# Side-chain replacements in a minibinder against rubredoxin

The target is rubredoxin.

Target sequence: MQIWQCEVCGYVHYGEEAPEKCPKCGAPKDKFVLLNDNQAHLIESSRITNEIHMEVFGLLEQVAALCEEGSEINLDPGCVKIFDELLDVCNEKQQEIMAEIAGHVKKGKWN

Starting binder sequence: KKIRELIKKAIKRIKRAVKRYVPKGDDKRLRRVIKSLFKRLKRRVKNEKEFFIIVFSVLSELAREAREQGNEELYQLFYDLILEYLEEYEKKN

Backbone model:
């Protein structure tokens, strides 16, 4: 399976030939560039990595929600400390994941 | 808990909009409906951080499902929206 990329807007197309027009920007077929094996590999690898980041982000939200519930019960200072610290870590890593994904796309993964 | 419920409700509403507008090829209306939904959602959350967490969670789940279904056009539509909201989030931080 070959990968084509619109040179106008960056839309990625999978198939044996470029589409007649870009579904995103409307550019004609001759604006699509056939990606070589290294370029195609980079796109696929970055999509996998981004999807893993997105799944981890969702799990961190579930952990954060539990930590908030645990701290609100406020039965024991030691438990509250654990919950508050873990909540902070979850929020920090969620922000780092968002920044990483934004950086990957701007650079096409790395460049 | 409340954030999780808002995420589930937003996903359901966006999936209904997908069924309505994608067969017609009306990506511009779909984008406007999604942005309008998030604008209304923003009034129901405590702060900007909670808002972006919800938006990111909703759009990433929808993008993942579109890719699993082989719907490349929808995947890239949701991915473009993720980028738009991430740029807005970075400006405020």
């Amino acid at each position: 399976m070959q990968i084509w990329q619109c040179e106008v807007c960056g839309y990625v197309h999978y198939g044996e030939e470029a589409p007649e027009k870009c579904p995103k920007c409307g550019a004609p077929k001759d604006k699509f560039v056939l990606l070589n094996d290294n370029q195609a590999h980079l796109i696929e690898s970055s999509r996998i990595t981004n999807e893993i980041h997105m799944e981890v982000f969702g799990l961190l939200e579930q952990v954060a929600a539990l930590c908030e519930e645990g701290s609100e019960i406020n039965l024991d200072p030691g438990c509250v400390k654990i919950f508050d610290e873990l909540l902070d870590v979850c929020n920090e890593k969620q922000q780092e994941i968002m920044a990483e994904i934004a950086g990957h796309v701007k650079k096409g993964k790395w460049n | 808990k409340k954030i999780r419920e808002l995420i589930k409700k937003a996903i359901k509403r966006i999936k209904r909009a997908v069924k309505r507008y994608v067969p017609k090829g009306d990506d511009k209306r779909l984008r406007r409906v999604i942005k309008s939904l998030f604008k209304r959602l923003k009034r129901r959350v405590k702060n900007e951080k909670e808002f972006f967490i919800i938006v990111f969670s909703v759009l990433s789940e929808l993008a993942r499902e579109a890719r699993e279904q082989g719907n490349e056009e929808l995947y890239q539509l949701f991915y473009d929206l993720i980028l738009e909201y991430l740029e807005e989030y970075e400006k405020k931080n």

All structures and binding outcomes described here are computed predictions, not measurements.

## 1. I3->R + R31->Y

The mutant I3->R + R31->Y is predicted to bind better than the starting design and becomes the reference, on which further mutants are built. In binder helix 1, I3 only grazes target E61, whereas R3 forms a salt bridge with it and a hydrogen bond to target N91. Position 31, in helix 2, has no stable contact before or after. The arginine is thus the likelier contributor, although neither replacement is tested alone.

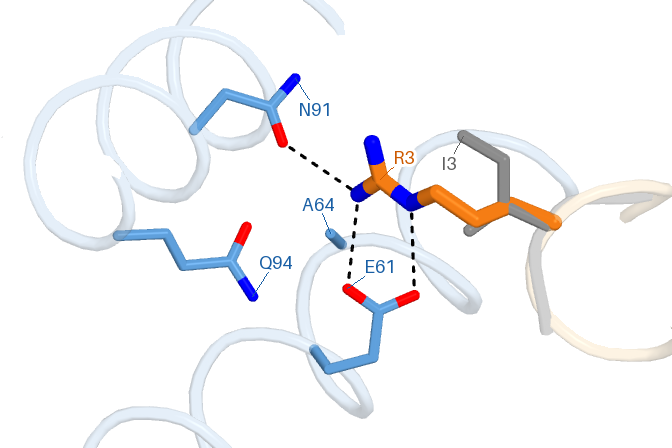
I3->R, with the old binder overlaid on the new pose, showing the old side chain in gray, the new one in orange and target E61, A64, N91 and Q94 in blue. Each close-up shows one of several predicted models, with close polar atoms joined by dashes; only those that persist from model to model count as bonds in the text.

## 2. R3->M + K49->A

R3->M + K49->A scores far below the reference and is dropped. Methionine cannot reproduce the polar bonds of R3 to target E61 and N91, and alanine in helix 3 cannot supply the hydrogen bond of K49 to target Q95. These losses plausibly matter, but the mutant has no reliably modelled pose from which to read new contacts.

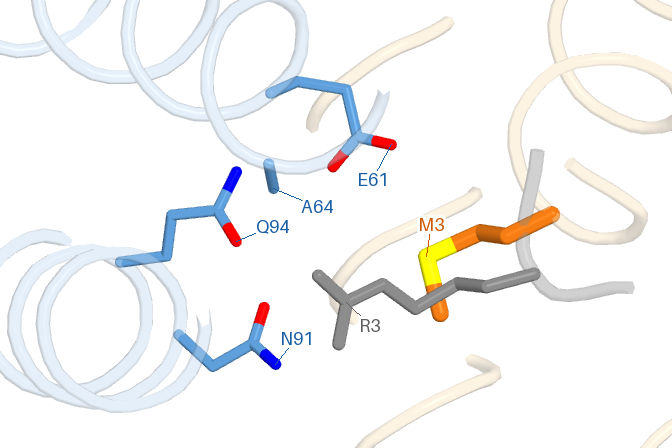
R3->M with target E61, A64, N91 and Q94.

## 3. R67->D + L83->F

With R67->D + L83->F, predicted binding is essentially unchanged, and the reference stays. In helix 3, binder R67 pairs with target E51 but lies near the positive target R47. D67 reverses the arrangement, pairing with R47 while approaching the negative E51, so attraction and repulsion may offset each other for either charge. In helix 4, F83 rests against target V105 just as leucine does.

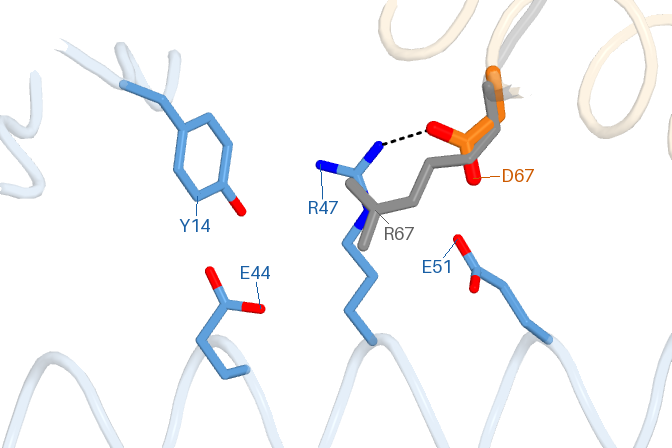
R67->D with target Y14, E44, R47 and E51.

## 4. F52->Y + A63->M

The helix 3 mutant F52->Y + A63->M scores about level with the reference and is not kept. Either aromatic ring at binder position 52 lies against target M98. M63 reaches target M54 and W110, which alanine does not, but this added nonpolar contact brings no evident benefit.

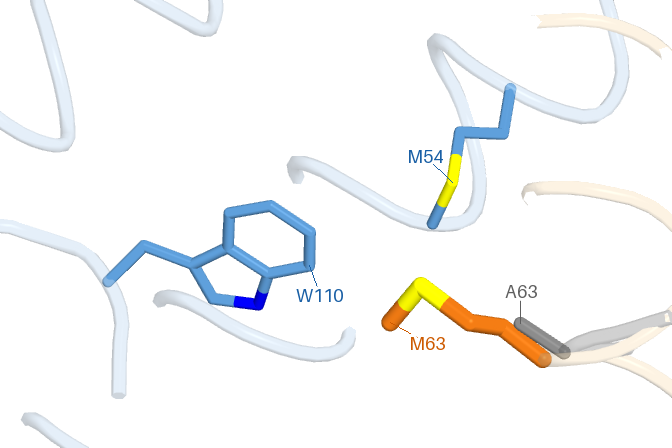
A63->M with target M54 and W110.

## 5. Y75->N + L83->N

Y75->N + L83->N, both in helix 4, is predicted to bind worse, so the reference stands. Binder Y75 lies against target R47 and hydrogen-bonds to target E51, while the shorter N75 does neither. N83 still meets target V105, but offers a polar amide to a nonpolar side chain. Binder E73 also loses target P23, and binder Q76 loses target Y11 and V12, suggesting that this stretch of helix sits less snugly.

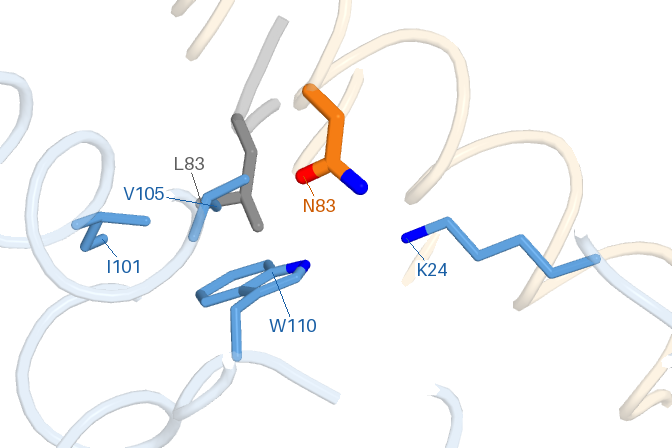
L83->N with target K24, I101, V105 and W110.

## 6. L86->I + E90->D

L86->I + E90->D scores on a par with the reference and is not adopted. Both are conservative replacements late in helix 4. I86 keeps the contacts of leucine with target M98, I101 and A102, and D90 stays against A102 while adding a salt bridge to target K106. Among other small shifts, binder D80 loses its salt bridge to target K24, so gains and losses may cancel.

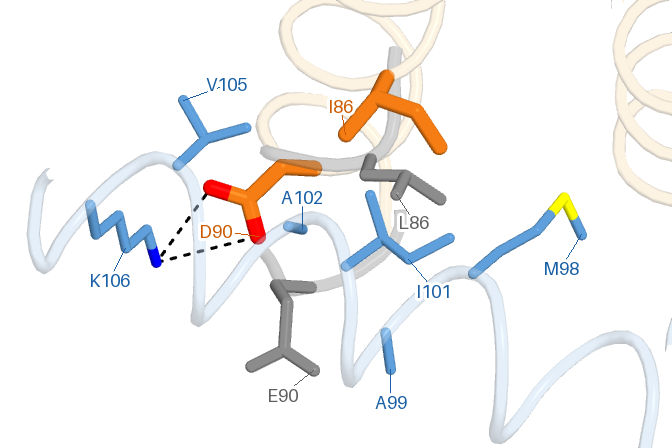
L86->I + E90->D with target M98, I101, A102, V105 and K106.

## 7. I7->Y + L83->K

I7->Y + L83->K scores above the reference and takes its place. In helix 1, Y7 lies against target E61, as isoleucine does. K83 retains target V105 and also reaches target W110, perhaps because lysine offers a long hydrocarbon stem that the asparagine tried earlier lacks.

Helix 3 adjusts too: binder I53 gains target M98, S57 gains target E61, and S60 hydrogen-bonds to the backbone of target M54, while binder F52, F56 and R67 each give up some packing. The improvement cannot be assigned to either replacement alone.

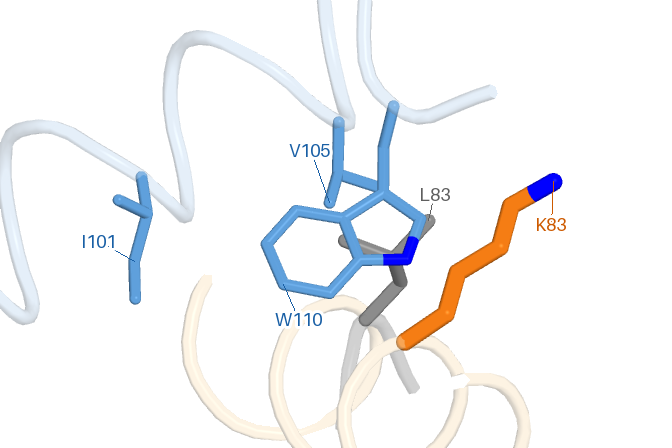
L83->K with target I101, V105 and W110.

## 8. K49->N + Q76->D

The mutant K49->N + Q76->D is predicted to bind worse than the reference and is discarded. Binder K49 lies along target Q95 and hydrogen-bonds to it, whereas N49 only brushes target Q95 and M98. In helix 4, D76 turns a hydrogen bond with target R47 into a salt bridge. That pairing apparently does not make up for the shorter reach at position 49 or the lost packing of binder R64 against target E55.

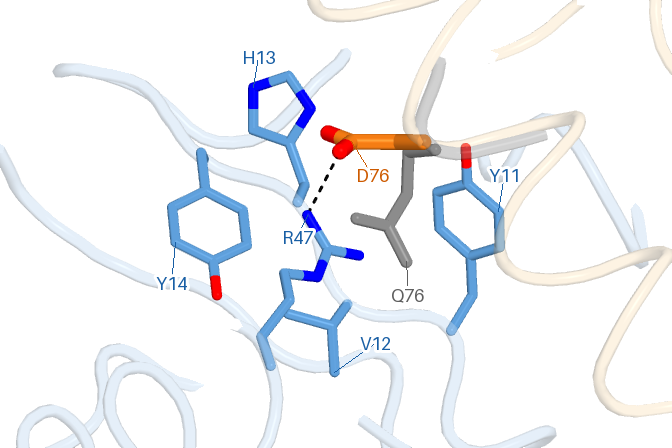
Q76->D with target Y11, V12, H13, Y14 and R47, the old binder overlaid on the new pose.

## 9. R3->L + R4->H

R3->L + R4->H scores below the reference, which keeps both helix 1 arginines. L3 loses the bonds to target E61 and N91. H4 still touches target A65 but lacks the salt bridge of R4 to target E69. Together with mutants 1 and 2, this suggests that the acidic target surface here favors long, positive side chains.

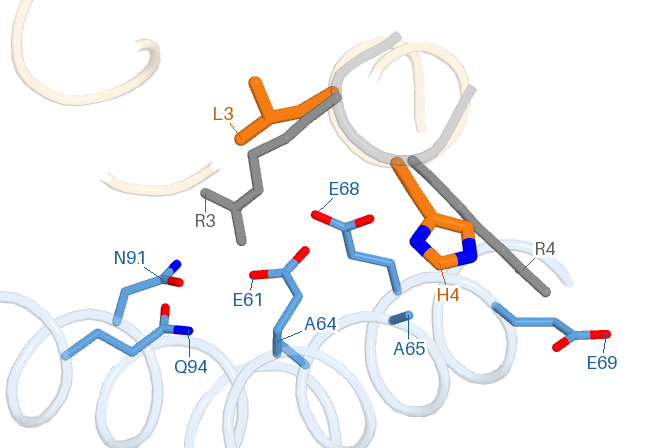
R3->L + R4->H with target E61, A65, E68, E69 and N91.

## 10. E61->Q + Y75->L

E61->Q + Y75->L is predicted to bind far better and is carried forward as the new reference. The local contacts do not explain the gain. Binder E61, in helix 3, only grazes target Q62, and Q61 has no lasting contact. L75 gives up the packing of tyrosine against target E51 and scarcely reaches target R47.

The binder does shift on the target, bringing its R3 against target E68, D27 against target P23 and Y31 against target K24. Binder R67 is no longer close to the like charge of target R47, while the contacts of I53 with target M98 and S60 with the target M54 backbone are lost. Removing a negative charge near an acidic surface, or a bulky ring from helix 4, may permit this new seating.

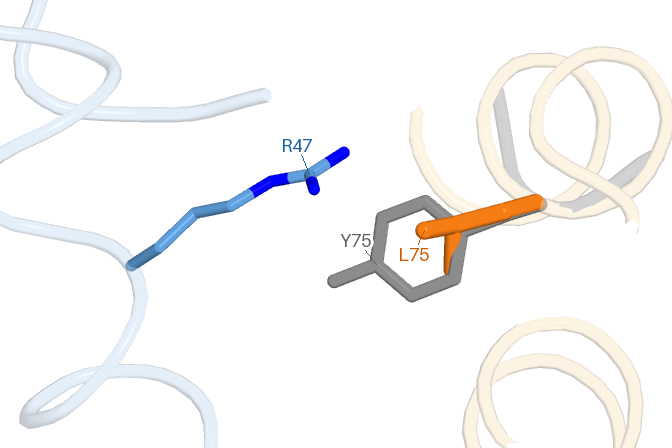
Y75->L with target R47, the old binder overlaid on the new pose.

## 11. I82->F + E90->P

With I82->F + E90->P in helix 4, the design scores far below the reference and is set aside. F82 extends the contact of isoleucine with target W110 to target M54 and I101. P90, however, loses both the packing against target A102 and the salt bridge to target K106, and the pose moves. Proline may distort the end of the helix, and the larger ring could also displace the binder.

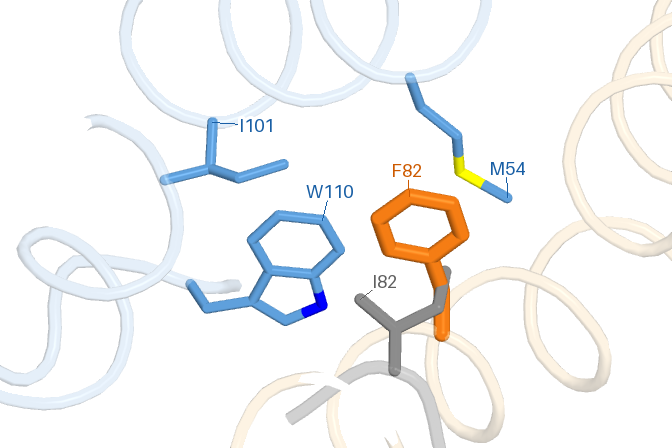
I82->F with target M54, I101 and W110.

## 12. K2->L + R67->K

K2->L + R67->K is predicted to bind far worse, leaving the reference unchanged. In the binder's N-terminal loop, L2 loses the salt bridge of lysine to target E72. K67 preserves both packing and charge pairing with target E51. Elsewhere, hydrogen bonds from binder Q76 to target N111 and from binder K83 to the target G10 backbone disappear. The lost charge is the most direct explanation, but an effect of K67 cannot be excluded.

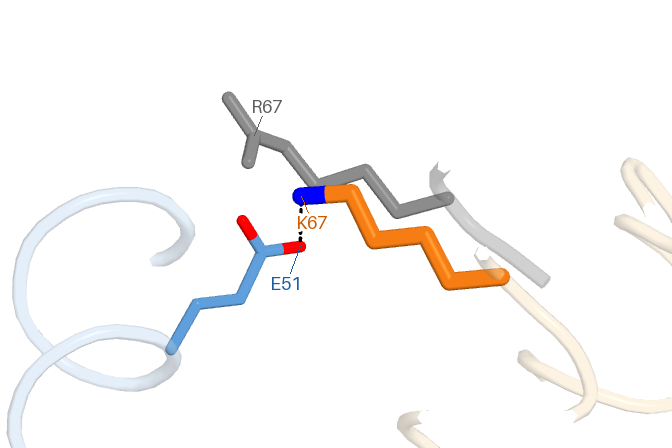
R67->K with target E51.

## 13. S57->L + R64->Y

The helix 3 mutant S57->L + R64->Y scores far below the reference and is not retained. L57 touches target F57 and E61, as serine does. Binder R64 lies along target E55 and forms a salt bridge with it, whereas Y64 has no stable partner. Nearby charge pairs also rearrange, with binder R4 leaving target E69 for E61 and E68. Losing the E55 pairing is a plausible cause, possibly compounded by the extra bulk at position 57.

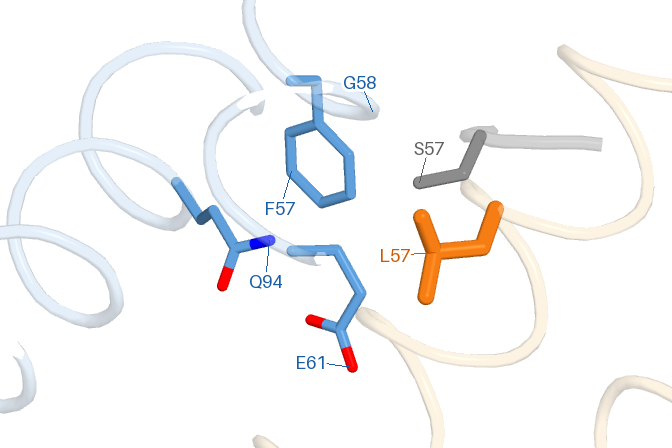
S57->L with target F57, G58, E61 and Q94.

## 14. E72->V + Y79->W

Predicted binding is far worse for E72->V + Y79->W, and neither helix 4 replacement is kept. V72 loses the contact with target Y14 and the salt bridge to target R47. Binder Y79 nestles against target M54, W110 and N111, with a backbone hydrogen bond to W110, but W79 lies against target E51 instead and the pose shifts. The larger indole may not fit the tyrosine site, though its effect is inseparable from that of the lost charge.

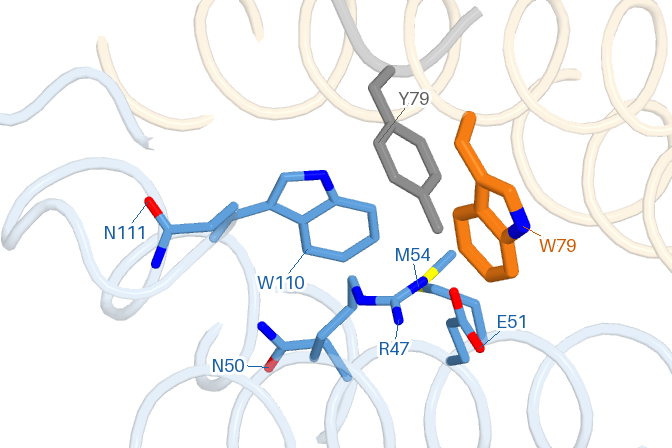
Y79->W with target E51, M54, W110 and N111.

## 15. F56->E + Y89->M

F56->E + Y89->M scores far below the reference and is dropped. In helix 3, binder F56 covers a hydrophobic patch formed by target M54, F57 and M98. E56 meets only target M54 and G58, and placing a carboxylate on this nonpolar surface is probably costly. In helix 4, M89 loses the contact of tyrosine with target M98. With both rings gone, the binder moves, and its R3 and R4 lose their bonds to target N91 and E69, respectively.

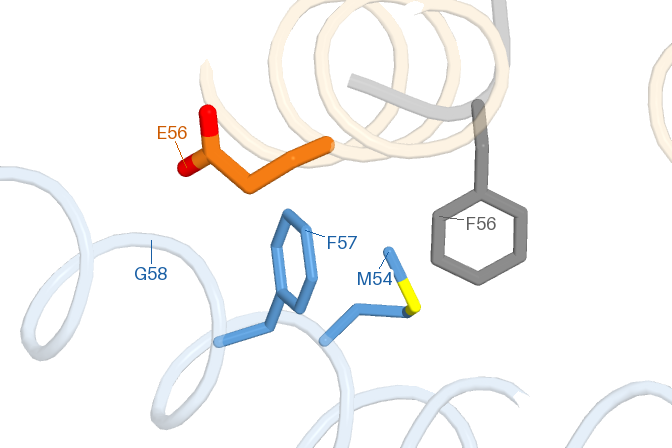
F56->E with target M54, F57 and G58, the old binder overlaid on the new pose.

## 16. K46->H + R64->N

The mutant K46->H + R64->N is predicted to bind far worse, so the reference holds. Binder K46, in the loop before helix 3, pairs with target E68, and the mostly neutral histidine makes no lasting contact. N64 only skims target M54 and E55, without the salt bridge of arginine. As in mutant 13, the result is consistent with a need for reach and positive charge opposite the target's glutamates.

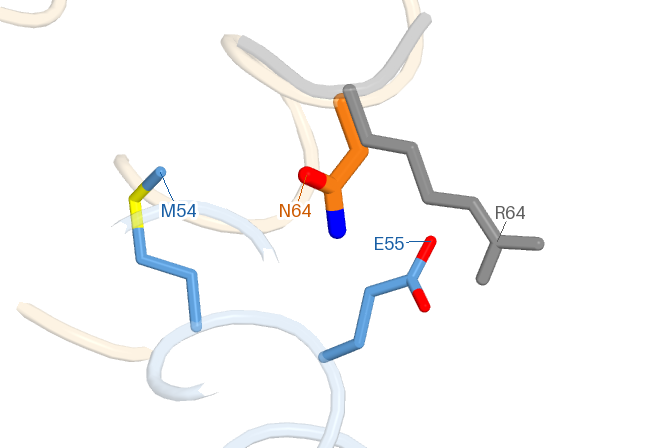
R64->N with target M54 and E55.

## 17. I53->K + S57->K

I53->K + S57->K, both in helix 3, scores far below the reference and is not adopted. I53 fits against target F57, N91 and Q94, while K53 keeps F57 and hydrogen-bonds to the other two. K57 retains target F57 and E61 and adds target G58, but forms no salt bridge.

Meanwhile, binder R3 loses its hydrogen bond to target N91 and pairs with target E68 in place of binder K46. The new charges may be costly to bury beside target F57, and they appear to disturb the existing polar network.

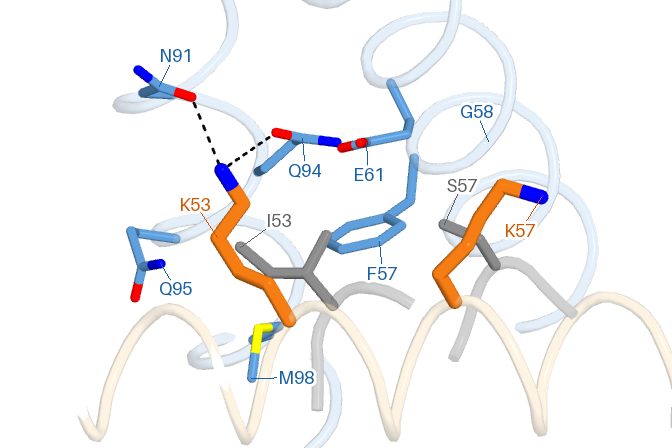
I53->K + S57->K with target F57, G58, E61, N91 and Q94.

## Final design and target preferences

The best design is mutant 10, which carries I3->R + I7->Y + R31->Y + E61->Q + Y75->L + L83->K. It is predicted to bind far better than the starting design, and its interface is modelled with confidence.

Final binder sequence: KKRRELYKKAIKRIKRAVKRYVPKGDDKRLYRVIKSLFKRLKRRVKNEKEFFIIVFSVLSQLAREAREQGNEELLQLFYDLIKEYLEEYEKKN

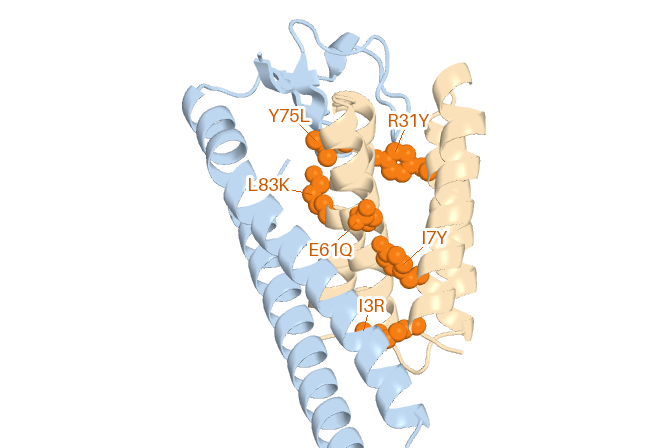
The final complex, with the target in pale blue, the binder in pale orange and side chains that differ from the start as orange spheres.

Because every mutant carries two replacements, preferences at single positions are inferences. The predictions favor a nonpolar center, with binder I53, F56, Y79, I82, L86 and Y89 covering target M54, F57, M98, I101, A102 and W110. Tyrosine at binder position 52 and isoleucine at 86 are tolerated. Position 83 appears to accept side chains with ample hydrocarbon, including lysine, and position 75 does not need a ring.

Around this center, the predictions favor complementary charges. Binder K2, R3, R4, K46 and R64 supply long, positive side chains for target E72, E61, E69, E68 and E55, respectively, and binder K49 reaches target Q95. Acidic binder residues meet the target's basic ones: E72 pairs with R47, D80 and E84 with K24, and E90 with K106. Binder position 67 appears to tolerate either charge.

The predictions disfavor removing the outer salt bridges, adding charge at binder positions 53, 56 and 57, enlarging residues 79 or 82, and placing proline late in helix 4. Added contacts alone do not ensure better predicted binding, and the favored designs keep both the nonpolar center and its surrounding charge pairs intact.